Designing a nanobody against a Rhodobacterales DUF6455 domain-containing protein

Target, the DUF6455 domain-containing protein: MSDRETLRRHAGLVDKMATTLGVDLQEVAIEGSLRFDEISDAVLRCAECPNPGHCEAFLARYPAASKAPEYCRNTELLSRLIP

Starting nanobody binder, numbered sequentially along its chain: EVQLVESGGGLVQPGGSLRLSCAASGRSISYLDTAWYRQAPGKGRELVAGITDLDIILYADSVKGRFTISRDNAKNTLYLQMNSLRPEDTAVYYCVAVSKYLTPYGPYTFDRTEYWGQGTLVTVSS

Modelled complex:
Amino acid sequence: MSDRETLRRHAGLVDKMATTLGVDLQEVAIEGSLRFDEISDAVLRCAECPNPGHCEAFLARYPAASKAPEYCRNTELLSRLIP
Amino acid sequence: EVQLVESGGGLVQPGGSLRLSCAASGRSISYLDTAWYRQAPGKGRELVAGITDLDIILYADSVKGRFTISRDNAKNTLYLQMNSLRPEDTAVYYCVAVSKYLTPYGPYTFDRTEYWGQGTLVTVSS
């Protein structure tokens, strides 16, 4: 139960980080640029983030950015999807 | 390990409805990323709708508002309710499940196995 709540929180962070970089994860999954099951991969990586406090502050401060913070475990995935 | 059996396809007139079922065995569907794909004649397979093991739901734009993906964990079954069917919905519909596990070769590296059903034909025609 607490693990599911943690995963839901991090699903929100992944979505917000992607949006900040100009990526709509649901749209790219439908288009085929992202496998539908890679969304849950991203959430699982985010749940293991070493610095969630900085991530939340970054997202609160910057409504748009060109790249994710260096510690982000989804950097490789998101860089592949950024237009 | 995981077997998927689709049912519910058939011939229906435009505007009609069908409900597809995908009975899973071998593992609980609640631990799998599941989806419906379809393949029209002469075309590639496309994602129609998905529901992940985290209950994140996706729909292709072409089916939003008409199709509803769901699952019943007690029956271990994935569903696709298809309403307001159109001739362009004619395709073989496939149930897909993905099982994932961490590999020993690095943190946050996943192996996955995809399981596909045999497909069920949906024909929308006058």

All structures and binding outcomes here are computed rather than measured.

1. Is Y59L/Y108Q/R112Y an upgrade for binding over the parent, meaning the best binder so far? Prediction: No, it's a large downgrade. In the parent, here the starting design, Arg112 forms salt bridges with target Asp37 and Asp41, Tyr108 lies against target Arg45, Glu48 and Arg73, and Tyr59 grazes target Ile30. The variant cannot be placed reliably on the target. Losing the salt bridges is a plausible cause, though no change is isolated.

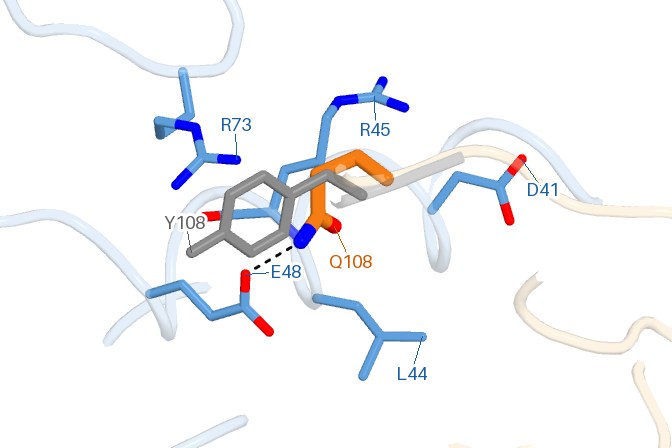
Y108Q with target Arg45, Glu48 and Arg73, showing the old side chain in gray, the new in orange and the target in blue. Only one of the repeated predictions is pictured each time, with dashes for its possible hydrogen bonds; the text follows the consensus of the predictions, so the two can differ.

2. Is binding increased, decreased or unchanged by A35G/D53N/I56V? Prediction: Essentially unchanged, so the parent stays. Without its methyl group, binder position 35 only brushes target Phe36. Binder Asn53 keeps the backbone hydrogen bond to target Arg4, and position 56 touches lightly before and after. Binder Leu47 and Val96 meet target Phe36 as Val98 leaves it, perhaps offsetting the losses.

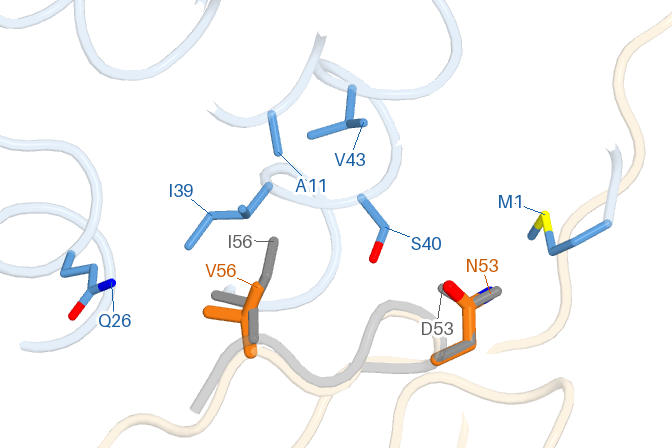
D53N and I56V with target Gln26, Ile39, Ser40 and Val43.

3. Does I56W/R112L lose or gain affinity relative to the parent? Prediction: It loses a great deal. A bulky ring replaces binder Ile56, which skims target Ala11, Gln26, Ile39 and Val43, while leucine cannot pair with the target aspartates as Arg112 does. No dependable complex emerges, so crowding and lost charge both remain possible explanations.

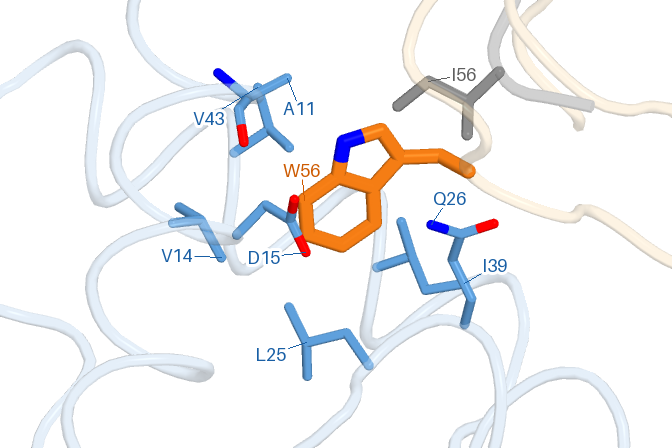
I56W with target Ala11, Gln26, Ile39 and Val43.

4. Is D33Y/L54I/Y108V an upgrade over the parent? Prediction: No, it's a steep downgrade. The parent's Asp33 sits against target Phe36 and Asp37, its Leu54 against target Leu7, Ser40 and Val43, and its Tyr108 hydrogen-bonds to target Arg73. The variant's placement is uncertain, but tyrosine may be too large at 33, and the two beta-branched replacements may fit poorly.

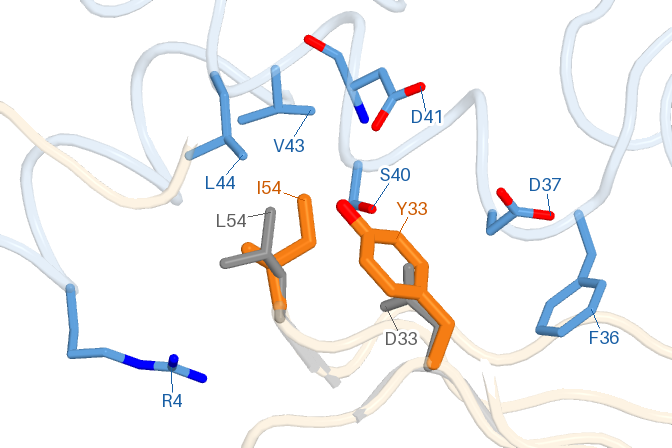
L54I and D33Y, laid onto the parent's pose, with target Phe36, Asp37, Ser40 and Val43.

5. How would you classify binding after D33S/E114D: increased, decreased or unchanged? Prediction: Greatly increased, and this variant becomes the parent. Binder Ser33 still touches target Phe36 but removes a negative charge beside target Asp37, which probably relieves repulsion. Binder Asp114 preserves the salt bridge to target Arg35. Target Ser40 now hydrogen-bonds to binder Thr52 and Asp53 instead of Asp33 and Lys100. Either change could contribute to the gain.

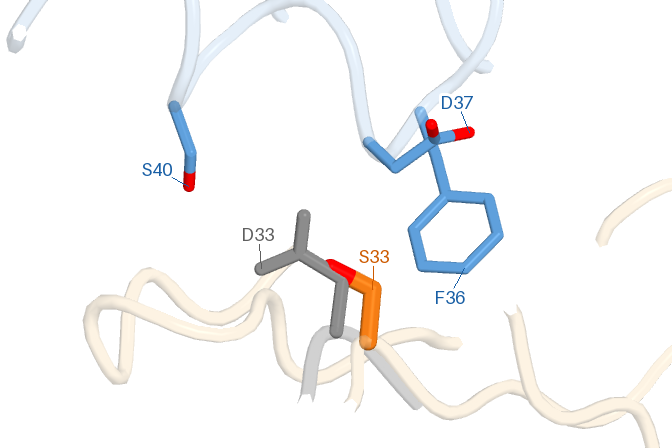
D33S with target Phe36, Asp37 and Ser40.

6. Could you tell me whether I57S/F110W loses or gains affinity? Prediction: Neither gain nor loss, and the parent is kept. Binder position 57 grazes target Gln26 with either side chain. Binder Phe110 rests on target Asp41, whereas tryptophan hardly touches it, so the larger ring appears to add nothing.

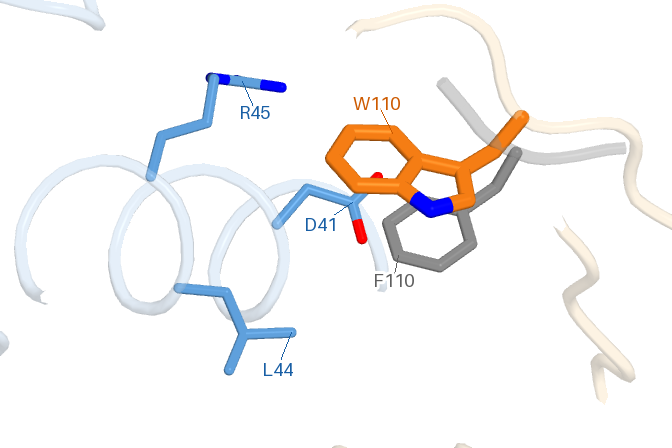
F110W with target Asp41, Leu44 and Arg45.

7. Is L58K/Y59I/F110G an upgrade for binding? Prediction: No, it's a large downgrade. The parent's Leu58 nestles among target Gln26, Phe36 and Ile39, a mostly nonpolar site likely to disfavor charged lysine. Glycine at binder 110 removes the ring covering target Asp41, while binder Tyr59 has little contact to lose. Without a reliable structure, these effects remain inferences.

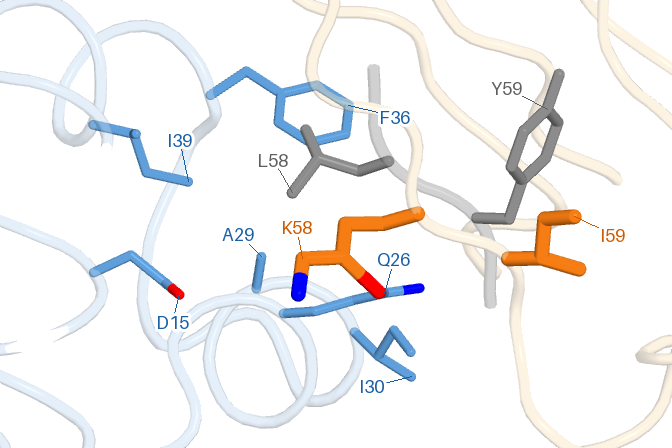
L58K and Y59I with target Gln26, Ile30, Phe36 and Ile39.

8. Does F110Y/R112G leave binding increased, decreased or unchanged? Prediction: Sharply decreased. The variant finds no convincing position on the target. Tyrosine adds just a hydroxyl to the binder ring beside target Asp41, but glycine deletes the side chain bridging target Asp37 and Asp41. Together with trials 1 and 3, this points toward the loss of binder Arg112.

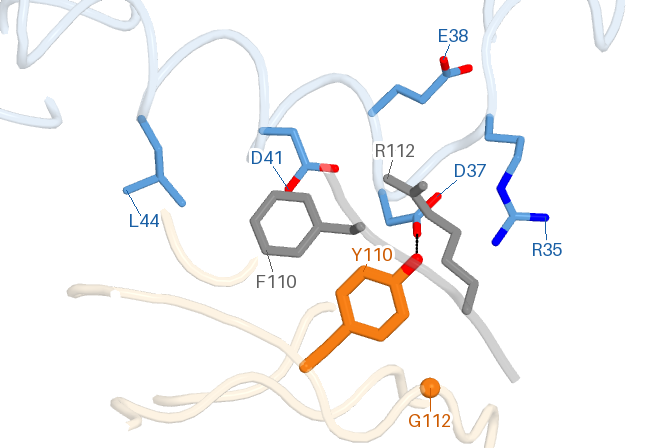
R112G and F110Y with target Arg35, Asp37, Asp41 and Leu44.

9. Does D53E/L102R/T109R lose or gain affinity relative to the parent? Prediction: It gains affinity, and all three changes carry forward. Binder Arg109 forms a salt bridge with target Glu76, where threonine had no lasting contact; position 102 still has none. Binder Glu53 gives up a hydrogen bond to target Ser40 and approaches the like-charged target Asp41. The added arginines may outweigh that cost on this acidic surface.

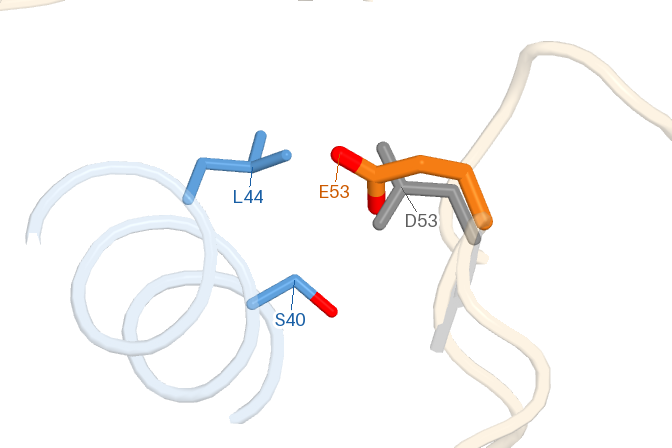
D53E with target Ser40 and Leu44.

10. Is T103S/G106A an upgrade over the parent? Prediction: No, it's a sideways move, and is not adopted. Neither binder position, both in CDR3, touches the target consistently before or after. Elsewhere, binder Arg102 pairs with target Glu48 and binder Phe110 reaches target Leu44, while binder Ala60 leaves target Ile30, with no evident net benefit.

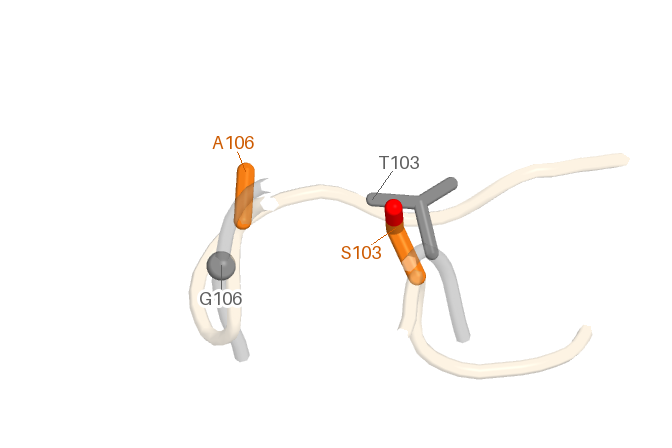
T103S and G106A, with no target residue near enough to draw.

11. Is binding increased, decreased or unchanged by S33R/E53N? Prediction: Greatly decreased. No trustworthy complex forms in the model. The parent's Ser33 fits against target Phe36 and Asp37, where arginine may be too bulky despite its complementary charge. Asparagine at binder 53 removes a like charge near target Asp41 and was tolerated in trial 2, making it the less likely cause.

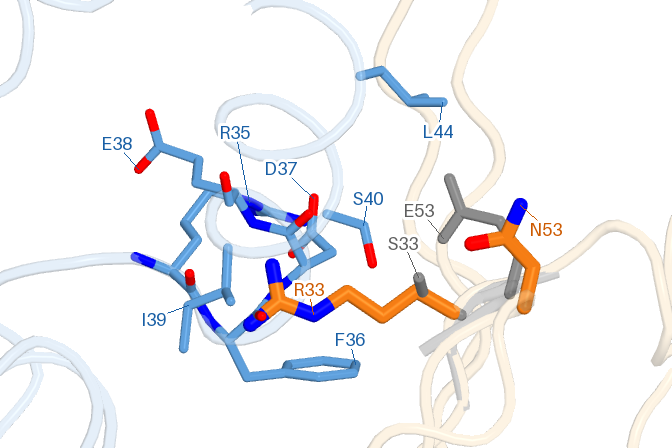
S33R and E53N, laid onto the parent's pose, with target Phe36, Asp37 and Ser40.

12. Would T52H/R102Q/Y108E lose or gain affinity? Prediction: It loses heavily. The parent's Thr52 hydrogen-bonds to target Ser40, its Tyr108 leans on target Arg45, and its Arg102 has no steady partner. The variant's binding mode is unresolved. Histidine could crowd target Ser40, and the other changes make CDR3 more negative near target Glu48.

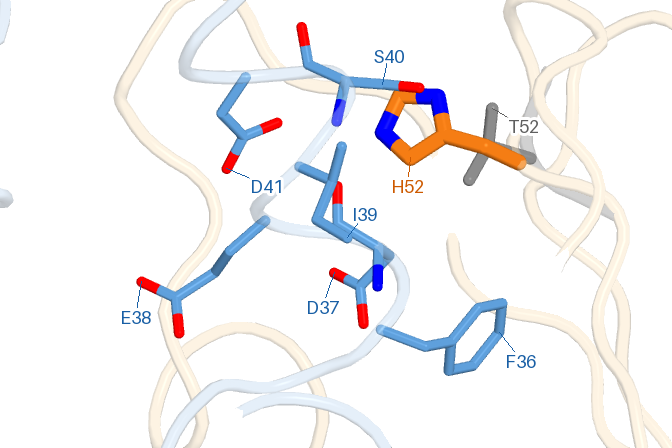
T52H, laid onto the parent's pose, with target Phe36, Asp37 and Ser40.

13. Is Y105R/G106A/Y108L an upgrade for binding? Prediction: Yes, it's an upgrade, and becomes the parent. Binder Leu108 keeps the backbone hydrogen bond to target Arg45 and shifts its packing to target Arg73. Binder positions 105 and 106 still lack steady contacts. Binder Phe110 spreads onto target Leu44 and Arg45, and binder Arg102 pairs with target Glu48. Trial 10 included G106A and some of these contacts without benefit, suggesting a role for Y105R or Y108L.

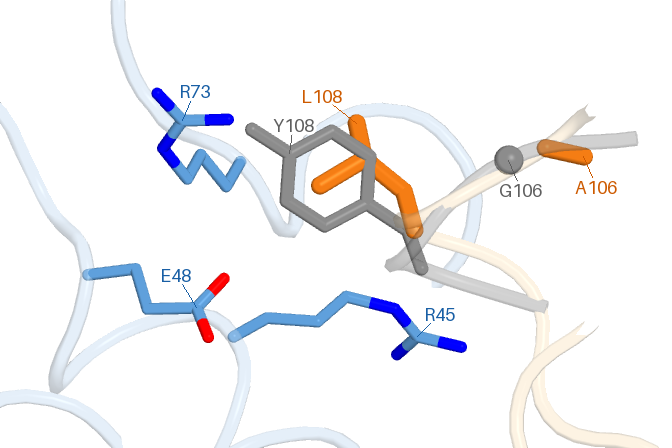
Y108L and G106A with target Arg45, Glu48 and Arg73.

14. How would you classify binding after V98Q/R112N: increased, decreased or unchanged? Prediction: Strongly decreased. Polar glutamine replaces the binder valine lying against target Phe36 and Asp37, and short, neutral asparagine cannot reproduce arginine's salt bridges to target Asp37 and Asp41. Both could hurt, but the new contacts cannot be modelled with confidence.

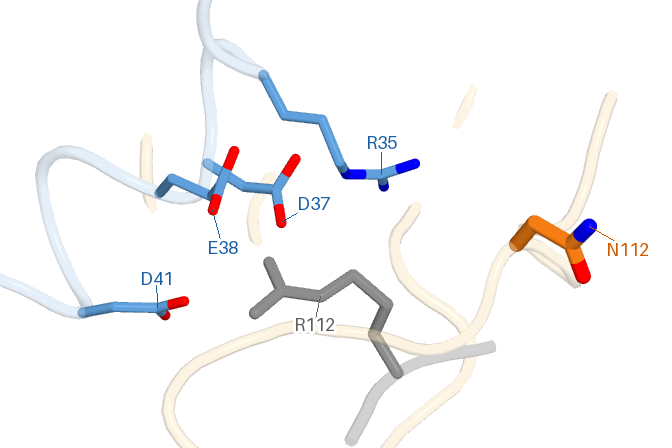
R112N, laid onto the parent's pose, with target Arg35, Asp37 and Asp41.

15. Does E53D/L54F/F110L lose or gain affinity relative to the parent? Prediction: It loses a great deal. Binder Asp53 regains its hydrogen bond to target Ser40, but binder Phe54 loses leucine's contact with target Val43. Binder Leu110 keeps target Asp41 while releasing Leu44 and Arg45, and binder Leu108 loses its backbone hydrogen bond. Poorer packing along the target helix seems to outweigh the recovered bond.

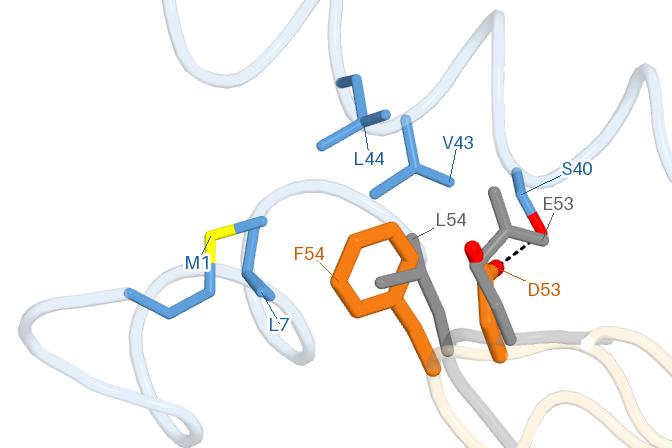
L54F and E53D with target Leu7, Ser40, Val43 and Leu44.

16. Is V98I/R102P/D114E an upgrade over the parent? Prediction: No, it's a large downgrade. Binder Ile98 retains valine's contacts with target Phe36 and Asp37, but binder Pro102 loses the salt bridge to target Glu48, and binder Glu114 merely grazes target Arg35 instead of pairing with it. These losses may explain the drop, and proline may also distort CDR3.

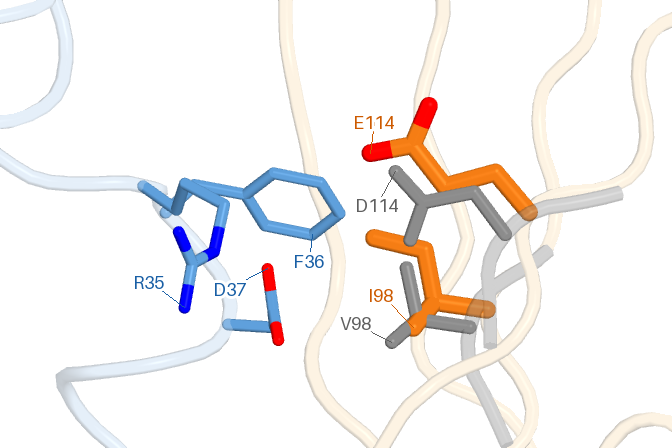
V98I and D114E with target Arg35, Phe36 and Asp37.

The best design comes from trial 13 and carries D33S/D53E/L102R/Y105R/G106A/Y108L/T109R/E114D. It has a confidently modelled interface and is predicted to bind far better than the start.

Its sequence: EVQLVESGGGLVQPGGSLRLSCAASGRSISYLSTAWYRQAPGKGRELVAGITELDIILYADSVKGRFTISRDNAKNTLYLQMNSLRPEDTAVYYCVAVSKYRTPRAPLRFDRTDYWGQGTLVTVSS

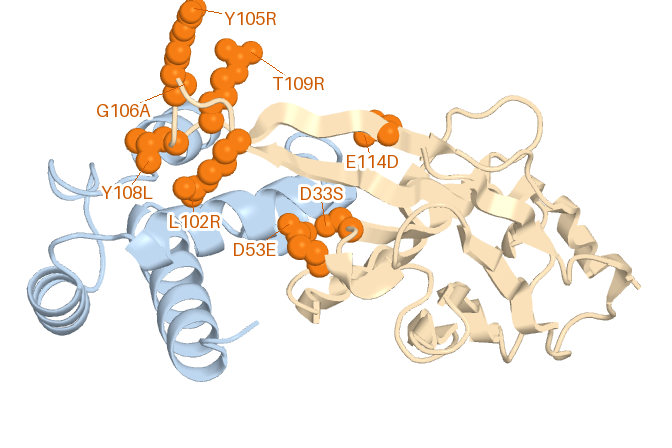
The final complex, with the target pale blue, the binder pale orange and side chains that differ from the start as orange spheres.

The predictions favor a binder that covers the target helix from Phe36 to Glu48 and complements its charges. Binder Ala35, Tyr37, Leu58 and Val98 supply hydrophobic packing around target Phe36. Leucine at binder 54 and an aromatic ring at 110 extend the cover over target Val43, Leu44 and Arg45, while binder Leu108 meets target Arg73. Small polar side chains suit binder 33 and 52: serine beside target Asp37, and threonine hydrogen-bonding to target Ser40.

The favored charges are binder Arg112 and Lys100 facing target Asp37 and Asp41, binder Arg102 facing target Glu48, and binder Asp114 facing target Arg35. Every variant lacking Arg112 is predicted to bind far worse. The predictions also argue against bulk at binder 33, 52 or 54, charge at 58, proline at 102 and a smaller side chain at 110. Because every trial combines changes, each of these preferences is an inference.